# Side-chain replacements in an antibody Fv against a Streptomyces DUF7683 protein

The target, a DUF7683 domain-containing protein from Streptomyces: MKYVVVSYDKVSEAVEEETDVSSVGAERLAELIGVPVERLVDAYPLEERHRAALSAWAGLTFAADVYDYFLEVEAD

The starting Fv, with heavy-chain (HC) and light-chain (LC) variable domains: VH: QVQLVQSGAEVKKPGASVKVSCKASGYDFDYYFLHWVRQAPGQGLEWIGYILPLWDYPYYNQKFKNRVTMTRDTSTSTAYMELSRLRSEDTAVYYCARRAPLSSGSRGALGIWGQGTTLTVSS VL: DIQMTQSPSSLSASVGDRVTITCKASQSIISSGKNYLNWYQQKPGKAPKLLIYAASRLQSGVPSRFSGSGSGTDFTLTISPVQAEDFATYYCQQGYSRPLTFGAGTKLELK

In silico complex, binder last:
Amino acid sequence: MKYVVVSYDKVSEAVEEETDVSSVGAERLAELIGVPVERLVDAYPLEERHRAALSAWAGLTFAADVYDYFLEVEAD
Amino acid sequence: QVQLVQSGAEVKKPGASVKVSCKASGYDFDYYFLHWVRQAPGQGLEWIGYILPLWDYPYYNQKFKNRVTMTRDTSTSTAYMELSRLRSEDTAVYYCARRAPLSSGSRGALGIWGQGTTLTVSS
Amino acid sequence: DIQMTQSPSSLSASVGDRVTITCKASQSIISSGKNYLNWYQQKPGKAPKLLIYAASRLQSGVPSRFSGSGSGTDFTLTISPVQAEDFATYYCQQGYSRPLTFGAGTKLELK
Repeated sequence: MKYVVVSYDKVSEAVEEETDVSSVGAERLAELIGVPVERLVDAYPLEERHRAALSAWAGLTFAADVYDYFLEVEAD
Repeated sequence: QVQLVQSGAEVKKPGASVKVSCKASGYDFDYYFLHWVRQAPGQGLEWIGYILPLWDYPYYNQKFKNRVTMTRDTSTSTAYMELSRLRSEDTAVYYCARRAPLSSGSRGALGIWGQGTTLTVSS
Repeated sequence: DIQMTQSPSSLSASVGDRVTITCKASQSIISSGKNYLNWYQQKPGKAPKLLIYAASRLQSGVPSRFSGSGSGTDFTLTISPVQAEDFATYYCQQGYSRPLTFGAGTKLELK
């Protein structure tokens, strides 16, 4: 499984950026989202508390006034 | 078997509302976005929006934003789409759909579809 | 919104033919080396059926006579050889950005 933070511009609604966060680990990401790891399977909107944790763990910078962010799951 | 089973055909007058249901089975309903797509007679496909059932988190195509409401009941694994202030142009088949199985690049690919619900809006 | 332009709007073919349908996105739909372009088949009175995702990847259970190619903005669905059950309408669709958008469709008819 590959885990990606995807930003969507609030105005144009196009994908702006994708950042691989798989190094955080599936179990940490599942705990953050509040689902069992076997249920971490599609996409999840990231709220402020999720973004704060990802900033701390993976060094991401969020501009939530401009972008909507999702944690997206891909099999590979 | 993964299935999406929709409610039956509807006939409405202009100005009314319609609520279409989509019952999911064979997968973990809460954890996948459920999409709604419509098709007017003889026309192409138009995406209406999606909902994440786990968080009751809808997103609507701006074209429909003021008239559409998407909800769900997680206890029955059922999604709902309500369209208000109906017009004749809303006459269409309405589909619910779920993404294709997880694979690299399958984001936004709709692999599982309901049978469709026909809505006729006429005076 | 990303506009998806299909051509031709219709075409006629015989069983055994090779047919090609094109789809053009109004902006690039590639990210991280992946093309978020999907192809569907739809028969009258039925829901669309996903054939191809990620421009070229065949959905499980879809015959290998269907293939997809292209990158960025320009994409192609090829059916070779056409079979009797392939007469239907075909749609391209981008899954890259919201709203999800579809081409207007290409009707494949028996000659």

Numbering runs sequentially along each chain, and residues without an HC or LC label belong to the target. All structures and binding effects described here were computed, and none was measured.

The site combined a hydrophobic patch, including A43, Y44, P45 and F70, with several charged residues. In the starting model, CDR-H1 and CDR-H2 covered the patch, and CDR-H1 also reached V35 and R39. CDR-H3 and the light chain met an acidic surface that included E13, E18, D42, D68, E72 and E74. Each round tested one replacement on the incumbent, the best design up to that point.

## Round 1: HC W55I

HC W55I was predicted to be strongly beneficial and was carried forward. In CDR-H2, the tryptophan had rested against target I33, Y44, P45 and H50, whereas isoleucine touched only Y44 and P45. A compact, branched side chain may fit this patch more comfortably than a broad indole, even though it reaches less of the target.

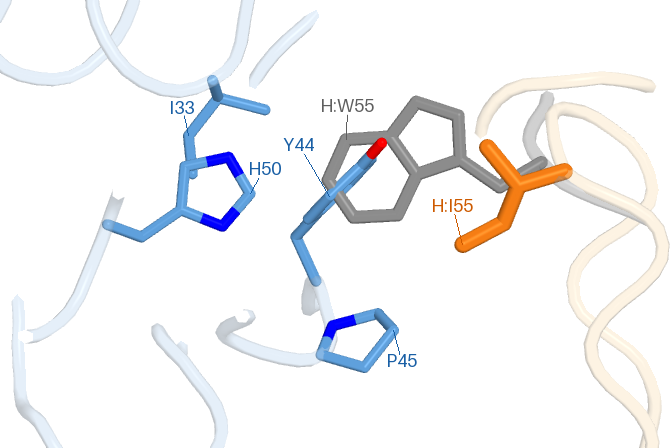
HC W55I beside target I33, Y44, P45 and H50, with the old side chain gray, the new one orange and target residues blue. These views use one predicted model apiece and draw its polar contacts as dashes; the discussion ignores those that don't recur across predictions.

## Round 2: HC Y31D

With HC Y31D, predicted affinity decreased sharply, and the incumbent stayed. This CDR-H1 tyrosine had lain against target V35 and R39. Aspartate gave up V35 and formed a salt bridge with R39, while HC D28 lost its own bridge to that arginine. The design apparently surrendered packing merely to exchange one ion pair for another, and contacts gained elsewhere did not compensate.

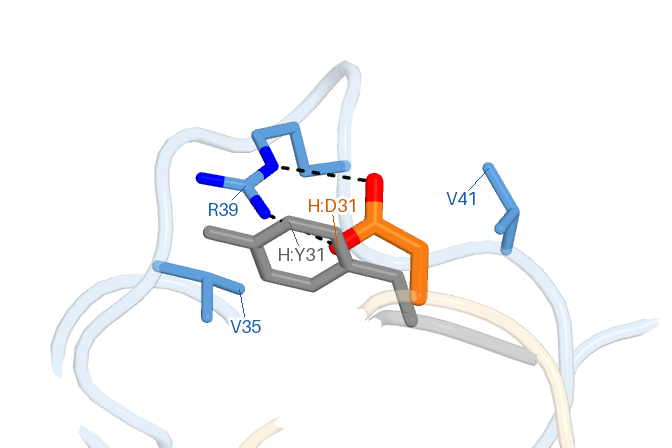
HC Y31D with target V35, R39 and V41.

## Round 3: HC Y57N

HC Y57N was predicted to be deleterious and was dropped. The CDR-H2 tyrosine had spanned target P45 and F70, but asparagine only grazed P45. Although HC L54 gained contact with Y44, a short polar amide seemed a poor substitute for a ring over this nonpolar surface.

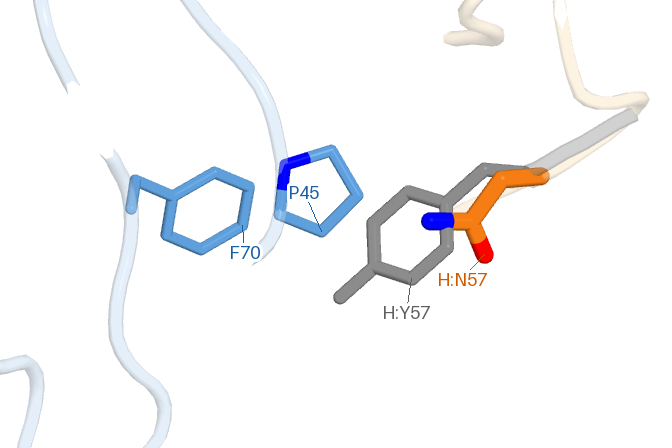
HC Y57N with target P45 and F70.

## Round 4: HC L52P

HC L52P caused a large decrease in predicted affinity and was not kept. Leucine at this CDR-H2 position had leaned on target Y44; proline met P45 instead. Neighboring binder residues picked up Y44 and F70, but HC Y57 lost both P45 and F70, and HC Y59 lost its hydrogen bond to E13. The cost may reflect both the missing leucine contact and a rearranged loop.

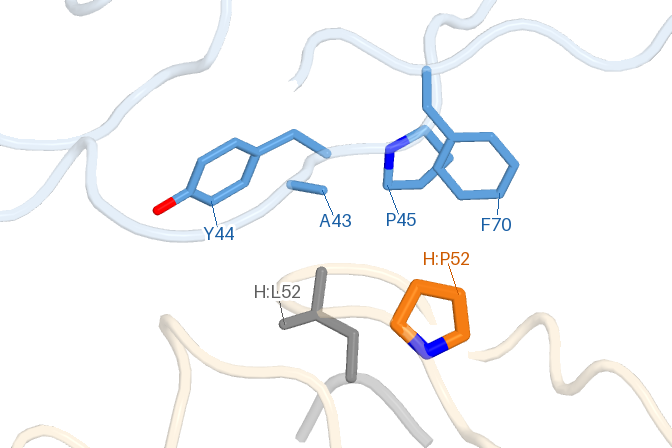
HC L52P near target A43, Y44, P45 and F70.

## Round 5: HC Y31H

Predicted to be strongly deleterious, HC Y31H left the incumbent in place. Histidine preserved the tyrosine's packing against target V35 and R39 and added hydrogen bonds to R39 and Y44, so the contacts did not explain the result. One possibility is that the new bonds failed to repay the cost of removing water from a more polar ring.

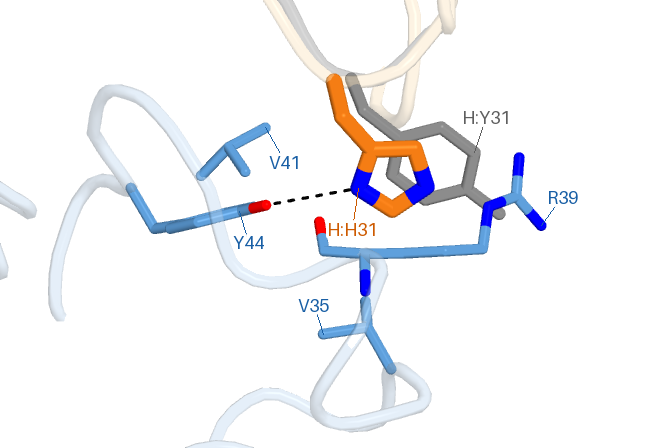
HC Y31H with target V35, R39, V41 and Y44.

## Round 6: HC L52V

Predicted affinity fell steeply with HC L52V, which was discarded. Valine touched target P45 in place of Y44, and HC Y57 came away from F70. Valine is hydrophobic like leucine but shorter and branched closer to the backbone, which suggests that reach and shape mattered here.

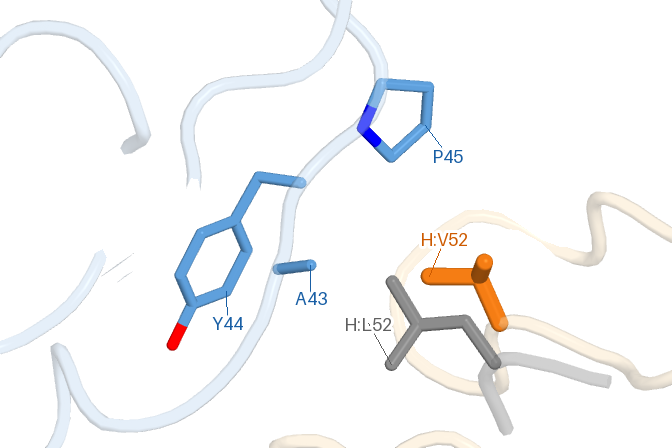
HC L52V near target A43, Y44 and P45.

## Round 7: LC R98M

LC R98M decreased predicted affinity, so arginine was retained. From CDR-L3, it had lain against target Y8 and formed a salt bridge with D68. Methionine did neither and settled against E13. It offers a long, flexible chain without a charge, and the lost ion pair and Y8 packing probably both contributed.

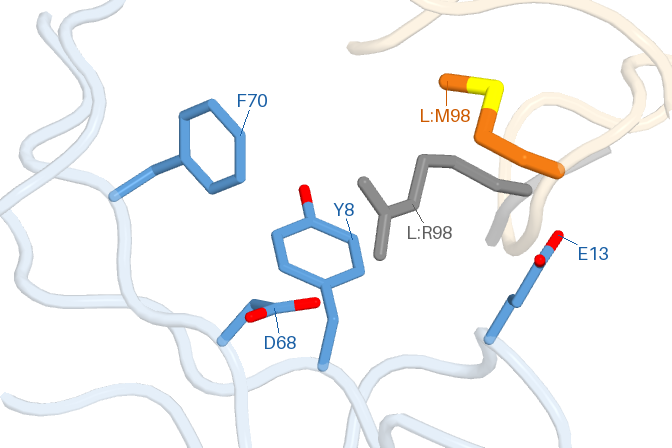
LC R98M among target Y8, E13, D68 and F70.

## Round 8: HC Y57L

HC Y57L was set aside after being predicted to be deleterious. Leucine maintained the tyrosine's contact with target P45 but not the one with F70. Hydrophobic character alone therefore seemed insufficient, perhaps because covering both residues takes a longer, flatter side chain.

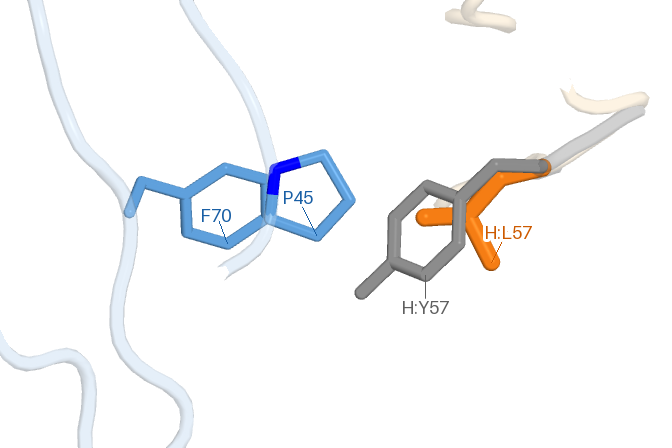
HC Y57L beside target P45 and F70.

## Round 9: HC L52G

HC L52G was predicted to be strongly deleterious, and the incumbent held. Glycine made no lasting contact with the target, although HC P53 and HC L54 moved onto Y44. Like proline and valine, it removed this position's own packing against Y44, the simplest shared explanation for their large penalties.

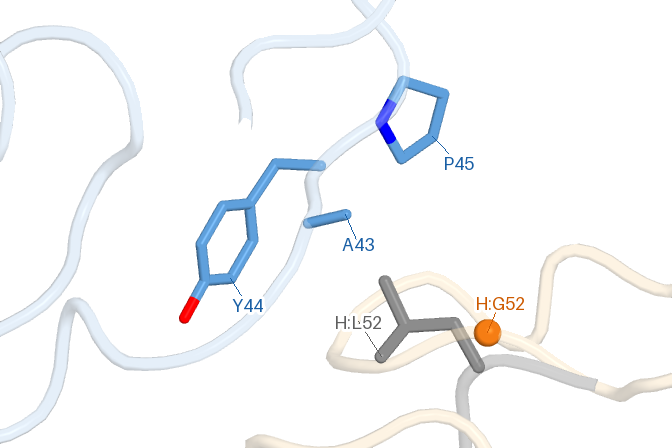
HC L52G near target A43, Y44 and P45.

## Round 10: HC Y57F

HC Y57F was predicted to be neutral, so the incumbent kept its tyrosine. Phenylalanine covered target P45 and F70 just as tyrosine had. Because the two differ only by a hydroxyl, this comparison pointed to the aromatic ring as the useful part of the side chain.

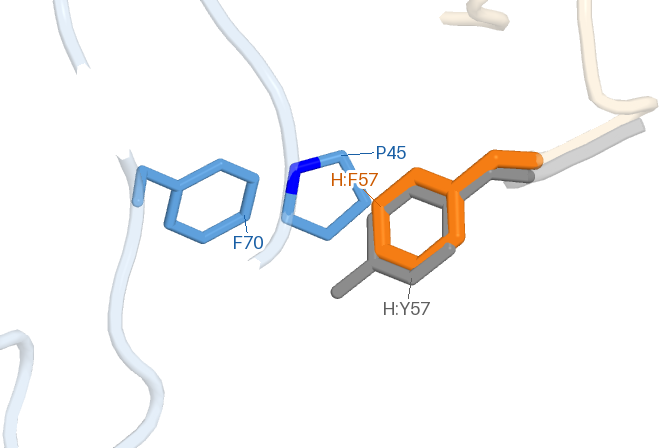
HC Y57F with target P45 and F70.

## Round 11: HC Y31N

Predicted affinity decreased with HC Y31N, and it was not adopted. Asparagine lost target V35, stayed against R39, and both touched and hydrogen-bonded to Y44. Meanwhile HC D30 formed a salt bridge with R39, and HC L54 reached V35 and Y44. These gains may have softened the loss of tyrosine, since the penalty was milder than with aspartate or histidine.

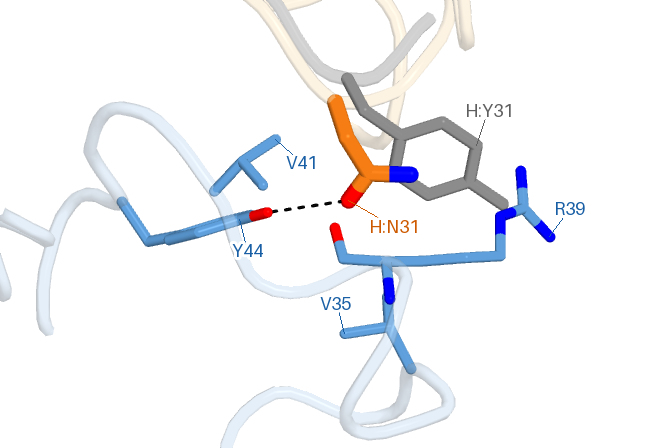
HC Y31N among target V35, R39, V41 and Y44.

## Round 12: HC R99D

HC R99D was predicted to be strongly deleterious and was rejected. The CDR-H3 arginine had rested against target D42 and formed a salt bridge with it. The variant could not be placed reliably on the target, leaving its contacts unknown. Repulsion between the new carboxylate and D42 is a plausible cause.

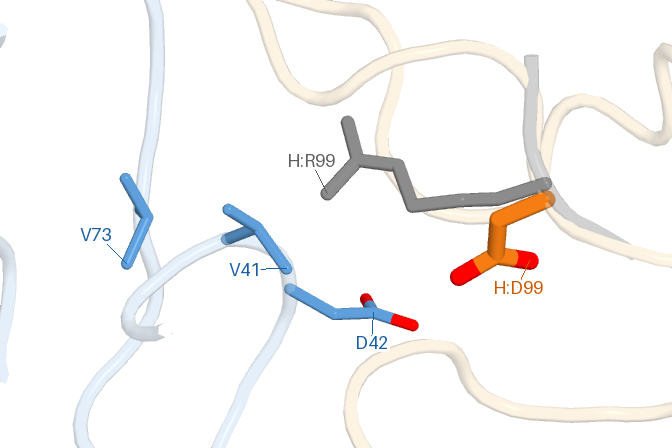
HC R99D laid onto the incumbent's pose, with target V41, D42 and V73.

## Round 13: HC Y31E

A large drop in predicted affinity followed HC Y31E, and tyrosine remained. Glutamate behaved like aspartate: it lost target V35 and paired with R39 while the HC D28 bridge disappeared. The extra methylene brought no rescue, suggesting that a nearby arginine is not reason enough to introduce an acid.

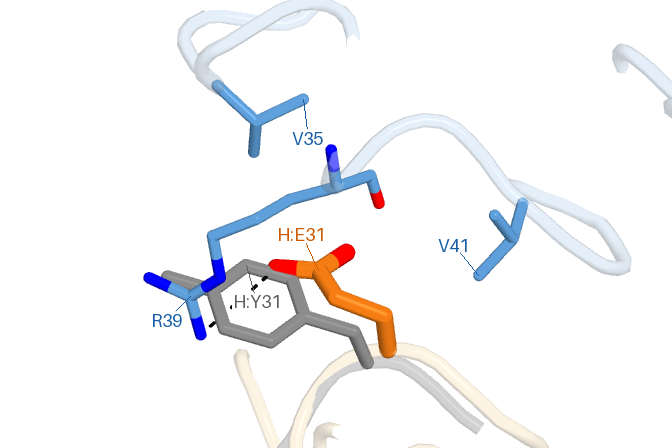
HC Y31E with target V35, R39 and V41.

## Round 14: LC Y96I

LC Y96I increased predicted affinity and joined HC W55I in the incumbent. Both the old and new CDR-L3 side chains lay against target V15. The gains appeared in CDR-H3, where HC R99 formed a salt bridge with E72 and HC R107 met V6. The smaller residue may have acted indirectly, giving that loop room to settle.

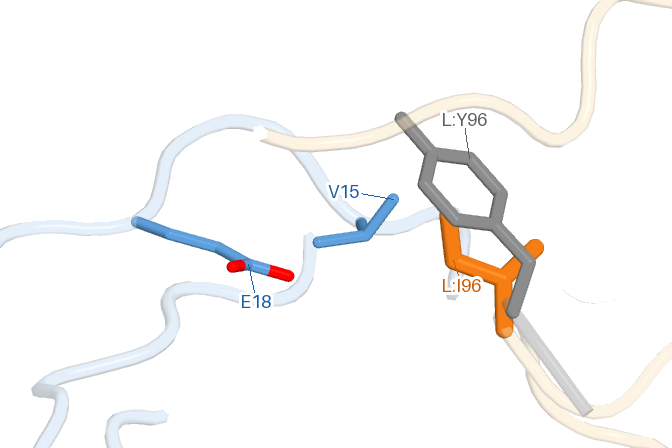
LC Y96I beside target V15 and E18.

## Round 15: HC Y57R

HC Y57R was predicted to be deleterious and did not displace the incumbent. Arginine left target P45 and F70 for a salt bridge with E47, while HC Y59 shifted from E13 to F70. As with asparagine and leucine, this position no longer covered F70, and the new ion pair apparently could not make up for the lost ring.

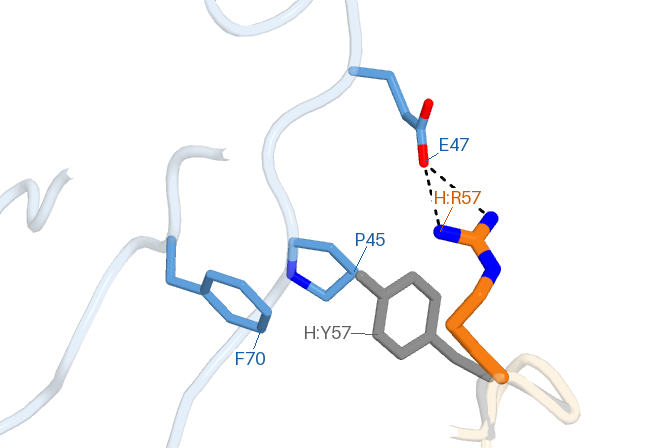
HC Y57R with target P45, E47 and F70.

## Round 16: HC S103R

Predicted affinity was essentially unchanged by HC S103R, which was not carried forward. The CDR-H3 serine had only brushed target A75, and arginine made similarly glancing contact with E74, A75 and D76. Despite the nearby acids, no salt bridge formed, perhaps because this end of the target chain is exposed and mobile.

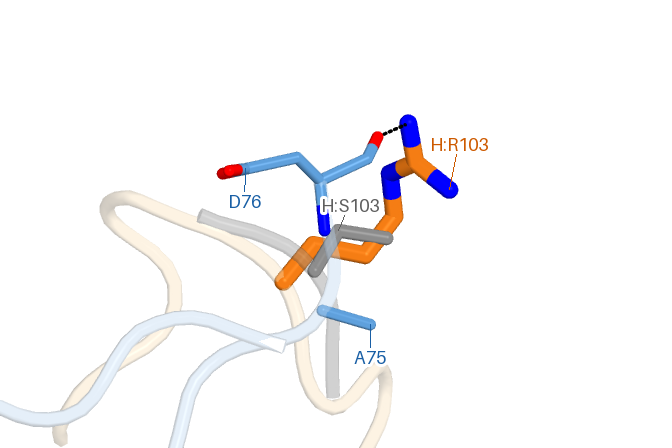
HC S103R near target A75 and D76.

## Round 17: LC P99H

LC P99H was predicted to be beneficial and entered the incumbent. The CDR-L3 proline had made no stable target contact, and histidine only skimmed E13. Elsewhere, LC S97 gained a hydrogen bond to the E13 backbone and HC R107 gained one to Y8. Against that, salt bridges from HC R99 to E72 and from LC R98 to E13 were lost, and LC D1 approached the like-charged E13. These mixed changes gave no clear explanation, though removing proline may have let the loop adjust.

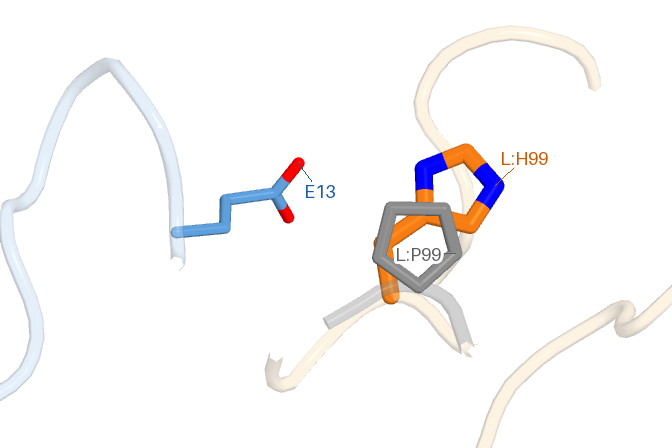
LC P99H beside target E13.

## The resulting design: HC W55I + LC Y96I + LC P99H

The best design overall had this sequence: VH: QVQLVQSGAEVKKPGASVKVSCKASGYDFDYYFLHWVRQAPGQGLEWIGYILPLIDYPYYNQKFKNRVTMTRDTSTSTAYMELSRLRSEDTAVYYCARRAPLSSGSRGALGIWGQGTTLTVSS VL: DIQMTQSPSSLSASVGDRVTITCKASQSIISSGKNYLNWYQQKPGKAPKLLIYAASRLQSGVPSRFSGSGSGTDFTLTISPVQAEDFATYYCQQGISRHLTFGAGTKLELK

Its predicted affinity was far above that of the start, and its interface was modelled with confidence.

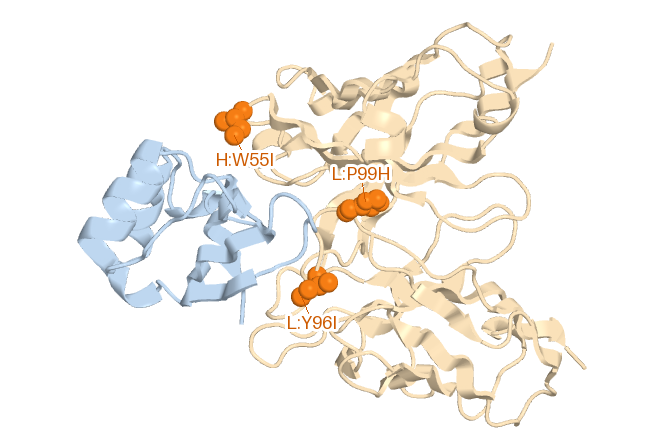
The whole complex, with the target pale blue, the binder pale orange and side chains that differ from the start as orange spheres.

## What this target wants from a binder

Over the target's Y44, P45 and F70 patch, the predictions favored nonpolar side chains of particular shapes: leucine at HC 52, isoleucine over tryptophan at HC 55, and tyrosine or phenylalanine at HC 57. Beside V35 and R39, they preferred tyrosine at HC 31 to every alternative tried, with HC D28 supplying the salt bridge.

On the acidic surface, they favored keeping HC R99 opposite D42 and LC R98 opposite D68. In CDR-L3, they preferred isoleucine at LC 96 and histidine at LC 99, possibly through effects on surrounding residues. The modelled interface also included HC F33 against A43 and F70, HC R107 paired with E18 and E72, and LC K34 paired with E18 and E74, although no replacement tested these positions.

The predictions argued against shortening HC L52, removing the ring at HC 57, placing acids or smaller polar residues at HC 31, reversing the charge of HC R99 or removing that of LC R98. Extra positive charge at HC 103 offered no predicted gain, and new salt bridges or hydrogen bonds at HC 31 and HC 57 did not repay the loss of a well-seated tyrosine.